User: The target is an anti-sigma factor antagonist from Actinomycetota.

Target sequence: MEITTDTIGPVTVIGLTGQLDSRSAPAAQERILSLLPDSRPVLLDLTGVSYLSSAGLRTMLLVYRRARTVDSFIALVGLSAELRGVMAATGFLRFFVVADCVADGLEIVRAAEPREEAT

Starting minibinder: MSKKEEMKKIDIEKFEKMVENVPKDDKEGLEEVFDILWDDFDKLFKIYQKAKKKEKKKDSKEIKKILEKIEKKLQKLLELLVEIMDEIDEIEKQ

The predicted pose of the binder on its target:
Amino acid sequence: MEITTDTIGPVTVIGLTGQLDSRSAPAAQERILSLLPDSRPVLLDLTGVSYLSSAGLRTMLLVYRRARTVDSFIALVGLSAELRGVMAATGFLRFFVVADCVADGLEIVRAAEPREEAT
Amino acid sequence: MSKKEEMKKIDIEKFEKMVENVPKDDKEGLEEVFDILWDDFDKLFKIYQKAKKKEKKKDSKEIKKILEKIEKKLQKLLELLVEIMDEIDEIEKQ
């Protein structure tokens, strides 16, 4: 499992590549949770994720909890059709904002930001 | 025992009562109930993955009905897990 971090404007993008399973989940969890206390909007880029075990789903649940506790916006982007189906079947999609890709996730973040251009 | 009978052992009403019976200020009790519910979620998810594999090999109405039952239970278990997390978070705010 490889984990990357990038910044696009005010948004933190965390990229995961590989399998999120019992071997990789502890390190992935630690890295992701350490980035959420920042209160910046987060896109969790799952484009490179090929597999989610139950340990991977537990990691996703704990990420949801942290984001809510610190009032950080988080969205999942790049889920494969198979993994989106798994997350839908288990009920996880009801707790996450989901977008097809990073660009779509950025648009969701922009739409949620207050606008100060009213005249 | 079959995986179908393992799925039937997962009793959502029992788990709802377990969550209700933990005192709201008992963080360690809530964490214990979380782990118990998670263990059953894990078992049920493994059953789901096996049934999903069979559905991909054979399009059967029986397999689809089993999958629908598993999915409903998984979703209810997840709701309970989130409720426990909410209660733990309330304790941590105090």

Model: All structures and binding effects here are computed, not measured.

User: Take the binder swaps W38Y, Q49M, E79Y and V82P. In helix 3, Trp38 lies against target Ser54, Leu57 and Arg58, and Gln49 hydrogen-bonds to Tyr51. In helix 4, Glu79 pairs with target Arg94 and Val82 touches Phe95. Does this variant show enhanced affinity over the starting design?

Model: No, predicted affinity is greatly diminished. Tyr38 hydrogen-bonds to the target backbone but loses Leu57, Met49 moves to target Val86, and Tyr79 keeps Arg94 without the salt bridge. Pro82 still touches Phe95 but probably distorts its helix. The start remains the working design.

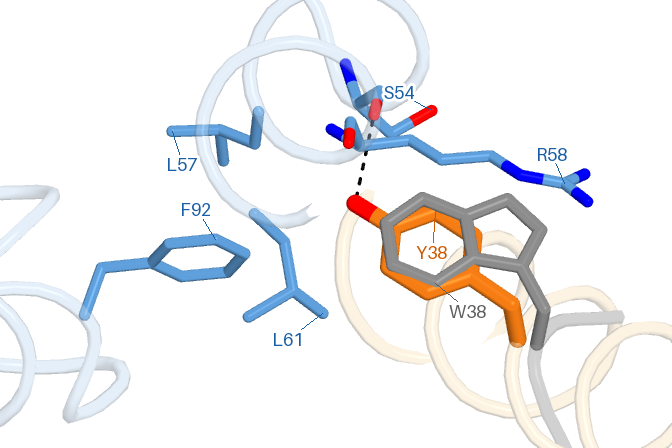
W38Y near target Ser54, Leu57 and Arg58, with the old side chain gray, the new one orange and target residues blue. Throughout, dashed lines are the polar contacts of just the one model drawn; the description keeps to bonds found in a majority of the models.

User: Consider D42N, E71L, I88V and D89T. Asp42 hydrogen-bonds to target Ser54, Glu71 touches Ala89, Ile88 grazes Arg65 and Asp89 pairs with that arginine. If built, would this beat the working design?

Model: Probably not; it is predicted to fall far short. No reliable bound arrangement emerges, so the cause is unclear, though removing three acids may suit this arginine-rich surface poorly.

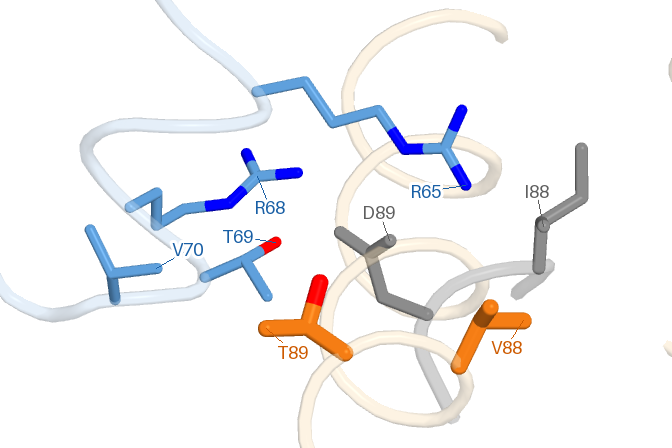
D89T and I88V, overlaid on the earlier pose, near target Arg65, Arg68 and Thr69.

User: In helix 4, Gln75 hydrogen-bonds to the target's Ala89 backbone, Leu78 nestles against Leu61, Gly91, Phe92 and Phe95, and Val82 meets Phe95. Would Q75V, L78F and V82I hurt the binder's grip?

Model: Yes, predicted binding weakens sharply. Phe78 and Ile82 keep the same partners, but Val75 cannot make the side-chain hydrogen bond. That loss, or crowding by the larger residues, may be responsible.

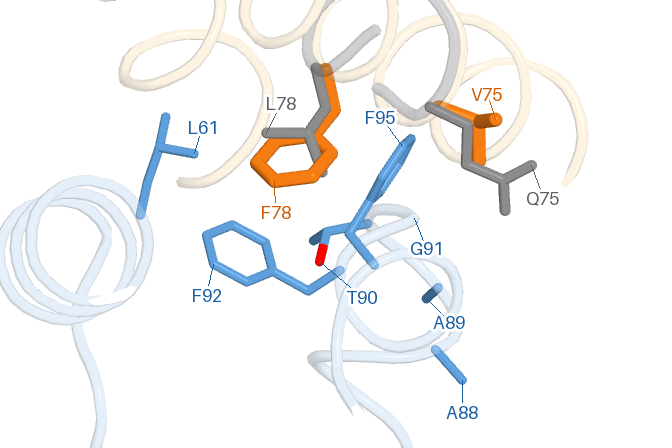
L78F and Q75V beside target Leu61, Ala89, Phe92 and Phe95.

User: Asn21, in helix 2, has no lasting target contact. Gln49 bonds to target Tyr51, Glu71 touches Ala89 and Asp86 pairs with Arg68. Would N21D, Q49V, E71M and D86F disrupt binding?

Model: Yes, severely, in the prediction. The binder shifts, with Met71 on target Thr90 and Phe86 on Arg68 and Thr69. Val49 loses touch, and Gln75 loses its hydrogen bond. The new greasy contacts apparently cannot replace the polar ones.

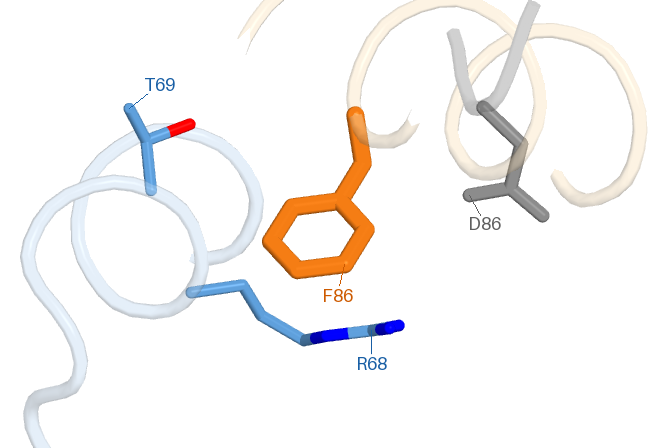
D86F beside target Arg68 and Thr69.

User: Trp38 covers target Ser54, Leu57 and Arg58, Glu71 meets Ala89, and Glu79 and Asp86 pair with Arg94 and Arg68. Do W38R, E71R, E79G and D86E strengthen or weaken the complex?

Model: They are predicted to weaken it greatly, leaving no trustworthy pose. Plausibly the added arginines repel the target's own, while glycine loosens helix 4.

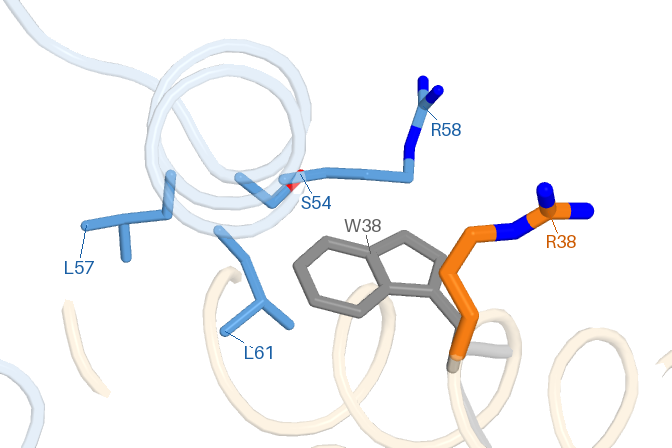
W38R with target Ser54, Leu57, Arg58 and Leu61.

User: Along helix 4, Glu71 touches target Ala89, Glu79 pairs with Arg94, Val82 meets Phe95 and Ile88 skims Arg65. Do E71I, E79M, V82T and I88L enhance affinity?

Model: No, computed affinity drops steeply. The binder slides: Ile71 reaches target Gly91, Phe92 and Phe95, Met79 and Thr82 land on Arg68, and Leu88 is out of contact. Perhaps the hydrophobic patch now prefers Ile71 to the more polar Thr82, pulling the helix out of register.

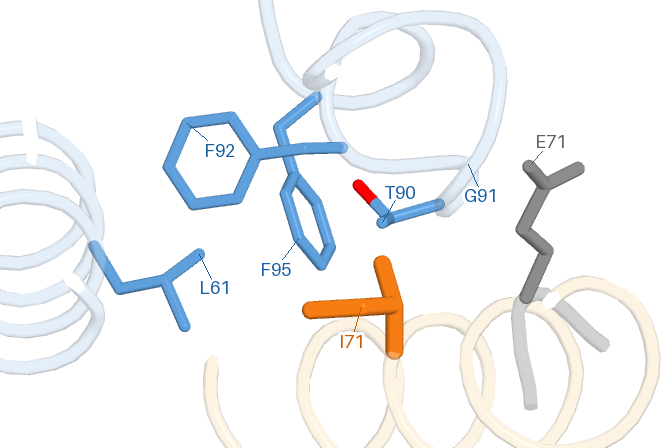
E71I near target Gly91, Phe92 and Phe95, with the old binder overlaid on the new pose.

User: Phe34, in helix 3, rests on target Leu61, Glu71 on Ala89, and Asp89 pairs with Arg65. Would a variant with F34L, E71N and D89N outperform the working design?

Model: Probably not; it is expected to fall short. Leu34 loses Leu61 and only brushes Arg65, while Asn71 keeps Ala89. Asn89 hydrogen-bonds to target Thr69 and the Arg65 backbone, which may not repay the lost ring and charge.

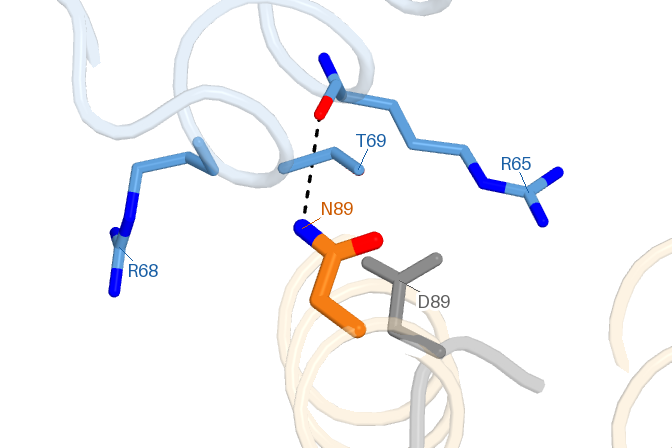
D89N beside target Arg65 and Thr69.

User: Phe41 sits on target Thr90, Asp42 bonds to Ser54, Leu78 contacts Leu61, Gly91, Phe92 and Phe95, and Glu79 pairs with Arg94. Would F41W, D42N, L78W and E79P loosen the grip?

Model: Yes, the modelled grip is far weaker. Trp41 adds target Leu57 and Asn42 keeps Ser54, but Trp78 loses Gly91 and Pro79 makes no stable contact. Proline strain in helix 4 and crowding by the tryptophans are both suspects.

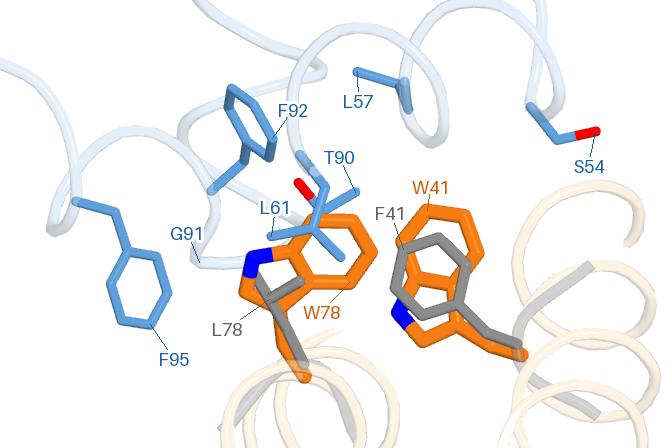
L78W and F41W among target Leu57, Leu61, Thr90, Phe92 and Phe95.

User: Phe45, in helix 3, fits among target Ser53, Ser54, Leu57, Val86 and Thr90. Glu71 and Gln75 both engage Ala89. Would F45Y, E71S and Q75E disrupt binding?

Model: Yes, predicted binding suffers heavily. The binder repositions, leaving Tyr45 with only target Val86, Ser71 skimming Thr90 and Glu75 paired with Arg94. The snug site around Phe45 may have no room for a hydroxyl.

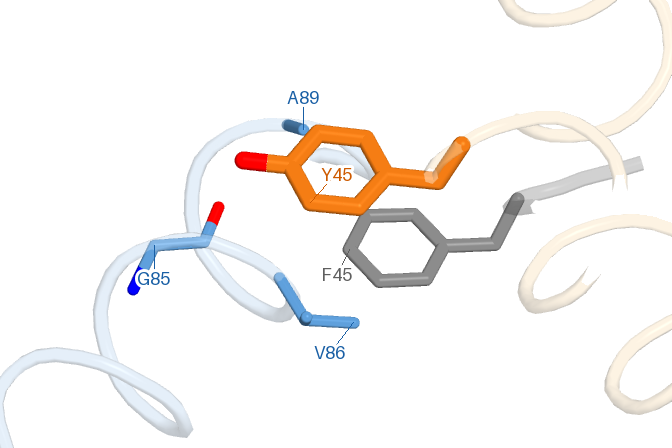
F45Y near target Val86 and Ala89, with the old binder overlaid on the new pose.

User: In helix 3, Phe34 touches target Leu61, Asp42 bonds to Ser54 and Tyr48 lies on Ala89. Do F34V, D42Q and Y48L strengthen or weaken the complex?

Model: They weaken it greatly in the prediction, and no convincing pose remains. Shrinking two aromatics presumably removes useful packing, but there are no contacts to check that against.

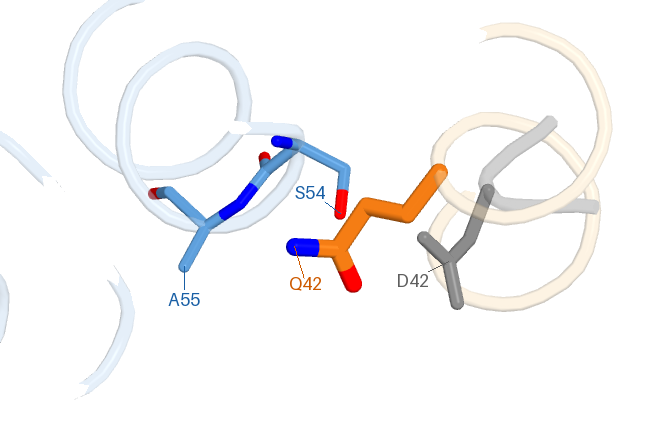
D42Q, overlaid on the earlier pose, near target Ser54 and Ala55.

User: Tyr48 lies on target Ala89, Met85 touches Leu61 and Arg65, and Asp86 pairs with Arg68. Do Y48W, M85L and D86R enhance affinity?

Model: Yes, predicted affinity is enhanced, and this becomes the working design. Trp48 spans target Val86 and Ala89, and Leu85 keeps the methionine's partners. The broader ring may help by burying more hydrophobic surface, though no swap is isolated. Arg86 lies against Arg68 despite their like charges, so that salt bridge seems dispensable.

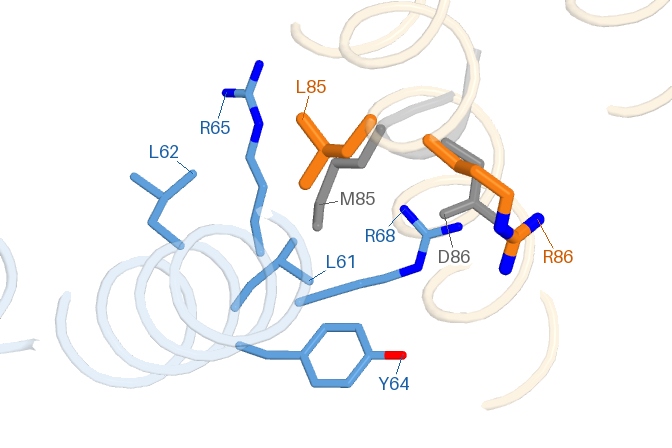
M85L and D86R near target Leu61, Arg65 and Arg68.

User: Now Phe45 contacts target Ser54, Leu57, Val86 and Thr90, and Trp48 covers Val86 and Ala89. Gln75 bonds to the Ala88 and Ala89 backbone, and Asp89 to Arg65 and Thr69. Would F45W, W48L, Q75V and D89E beat the working design?

Model: Probably not; the prediction is far poorer. Trp45 adds target Ser53 and Glu89 switches to Arg68, but Leu48 hardly reaches the surface and Val75 merely rests on Thr90. Losing the ring at 48 and the backbone bonds likely contributes.

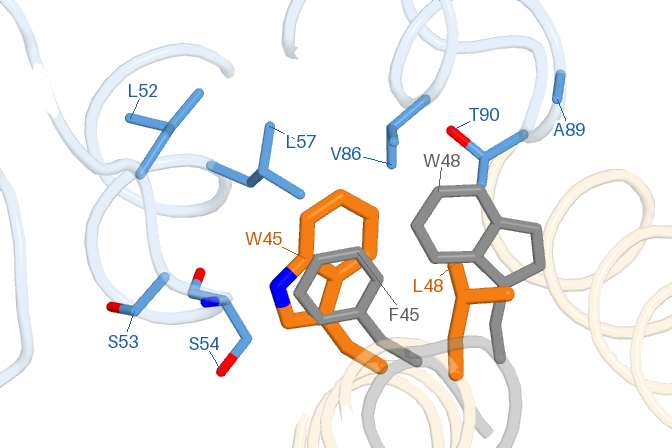
F45W and W48L near target Ser54, Leu57, Val86 and Thr90.

User: Phe41 and Phe45 share target Thr90, Gln75 holds the Ala88 and Ala89 backbone, and Asp89 holds Arg65 and Thr69. Would F41N, F45I, Q75I and D89Y hurt the grip?

Model: Yes, it is predicted to weaken drastically, with no dependable pose. Removing two aromatics and two polar anchors together is probably too much.

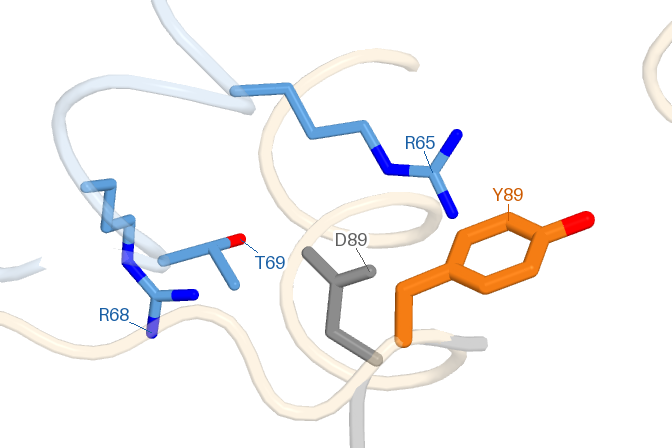
D89Y, overlaid on the earlier pose, near target Arg65, Arg68 and Thr69.

User: Phe41 touches target Thr90, Gln75 bonds to Ala88 and Ala89, Leu85 meets Leu61 and Arg65, and Glu92 pairs with Arg65. Would F41W, Q75S, L85S and E92D disrupt binding?

Model: Yes, computed binding declines. Trp41 gains target Leu57 and Phe92, and Ser75 bonds to Arg94 instead. Ser85 loses Leu61 and Asp92 loses Arg65, suggesting that these shorter side chains cannot reach.

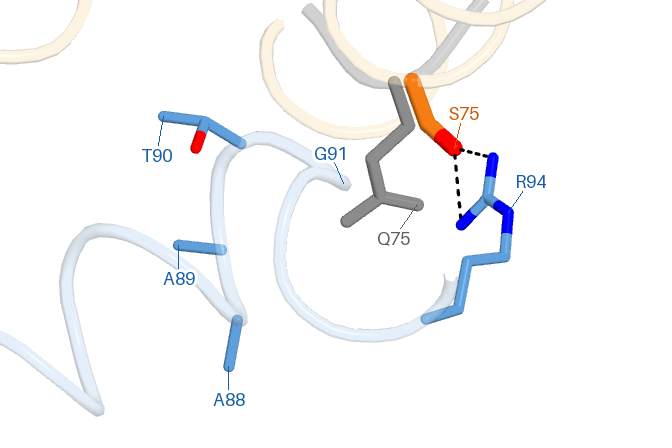
Q75S near target Ala88, Ala89 and Arg94.

User: Phe15 in helix 2, and Leu30 and Lys43 in helix 3, have no persistent target contacts. Glu79 pairs with target Arg94. Do F15L, L30K, K43R and E79L strengthen or weaken the complex?

Model: They are predicted to strengthen it, and all carry into the working design. Leu79 lies on target Phe95 and binder Leu81 gains Leu61, although Leu78 loses Leu61 and Asp35 loses its salt bridge to target Arg58. Hydrophobic packing may outweigh exposed ion pairs here. The other three swaps stay off the interface but could act through the fold.

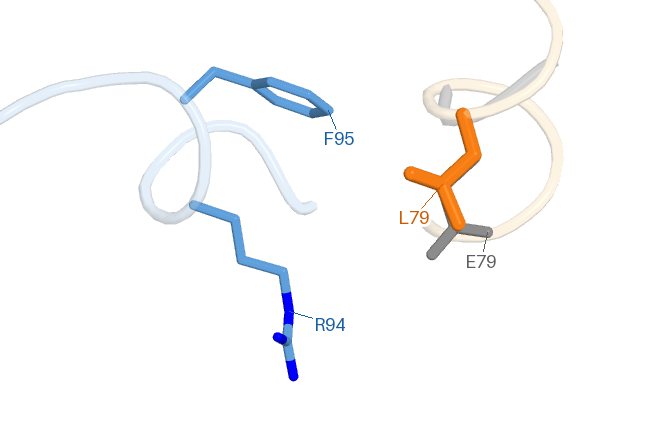
E79L beside target Arg94 and Phe95.

User: Phe45 contacts target Ser54, Leu57, Val86 and Thr90, Leu74 touches Thr90, and Asp89 engages Arg65, Arg68 and Thr69. Do F45I, L74M and D89Y enhance affinity?

Model: No, predicted affinity is diminished. Met74 adds target Ala89, but Ile45 keeps only Thr90 and Tyr89 only Thr69. An underfilled site and the lost salt bridges are the likely costs.

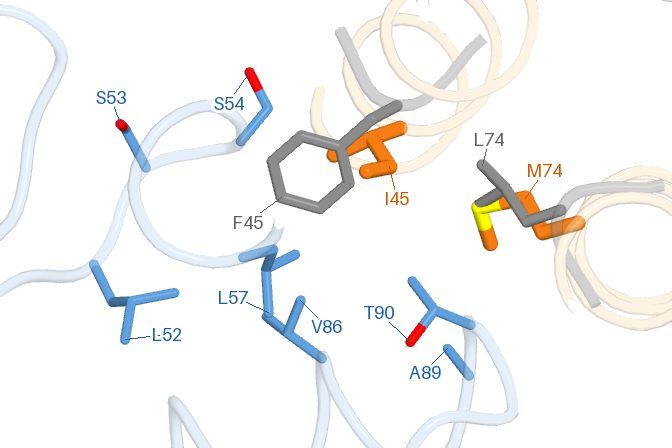
F45I and L74M near target Leu57, Val86, Ala89 and Thr90.

User: Asp42 bonds to target Ser54, Lys56 grazes Glu82, Glu71 touches Ala89 and Leu79 meets Phe95. Would D42Y, K56R, E71A and L79Q beat the working design?

Model: Probably not; the modelled binding is far weaker. The pose changes, putting Tyr42 against target Tyr51, Glu82, Leu83 and Val86. Arg56 and Gln79 are disengaged, and Ala71 nearly so. Tyrosine may be too bulky for the spot beside Ser54.

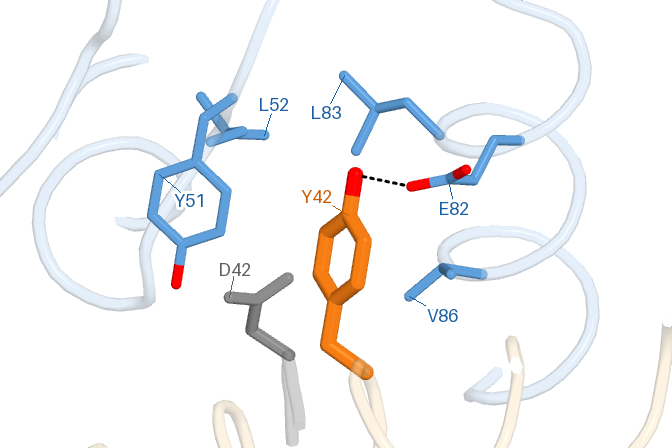
D42Y near target Tyr51, Glu82, Leu83 and Val86, with the old binder overlaid on the new pose.

User: Gln75 bonds to the target's Ala89 backbone, Val82 touches Tyr64 and Phe95, Leu85 meets Leu61 and Arg65, and Arg86 lies on Arg68. Would Q75D, V82L, L85M and R86Q hurt the grip?

Model: Yes, predicted binding weakens. Leu82 adds target Leu61 and Met85 adds Leu62, but Gln86 lets go and Asp75 trades the backbone bond for a salt bridge to Arg94. That trade may be a poor one.

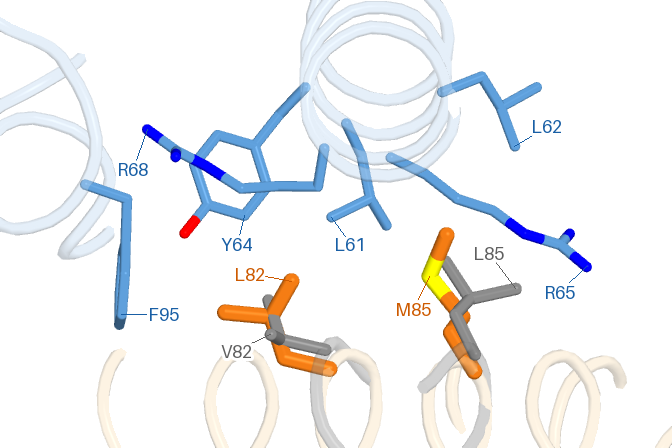
V82L and L85M near target Leu61, Leu62, Tyr64 and Phe95.

User: Which design is best overall, and what does this target want?

Model: The best predicted binder carries F15L, L30K, K43R, Y48W, E79L, M85L and D86R, and its modelled interface is confident.

Final sequence: MSKKEEMKKIDIEKLEKMVENVPKDDKEGKEEVFDILWDDFDRLFKIWQKAKKKEKKKDSKEIKKILEKIEKKLQKLLLLLVEILREIDEIEKQ

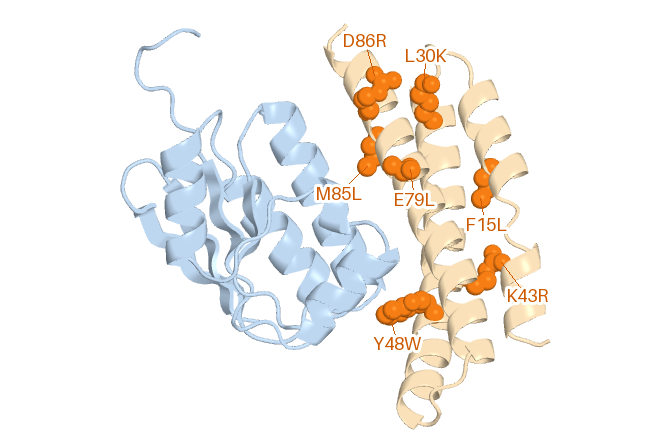
The final complex, with the target pale blue, the binder pale orange and changed side chains as orange spheres.

The predictions favor two helices covering a hydrophobic surface. Helix 3 supplies aromatics: Phe34 on target Leu61, Trp38 by Leu57 and Arg58, Phe41 and Phe45 around Thr90, and Trp48 on Val86 and Ala89. Helix 4 supplies aliphatic side chains: Leu74 on target Thr90, and Leu78, Leu79, Leu81, Val82 and Leu85 across Leu61, Phe92 and Phe95.

They also favor well-placed polar groups: binder Asp42 at target Ser54, Gln49 at Tyr51, Gln75 at the Ala89 backbone, and Asp89 at Arg65, Arg68 and Thr69. Salt bridges from binder positions 79 and 86 appear optional.

They disfavor proline or glycine in helix 4, smaller replacements for the interface aromatics, bulky rings at 42 or 78, and replacing Phe45, Glu71, Gln75 or Asp89. Since every variant combines several swaps, each preference is an inference.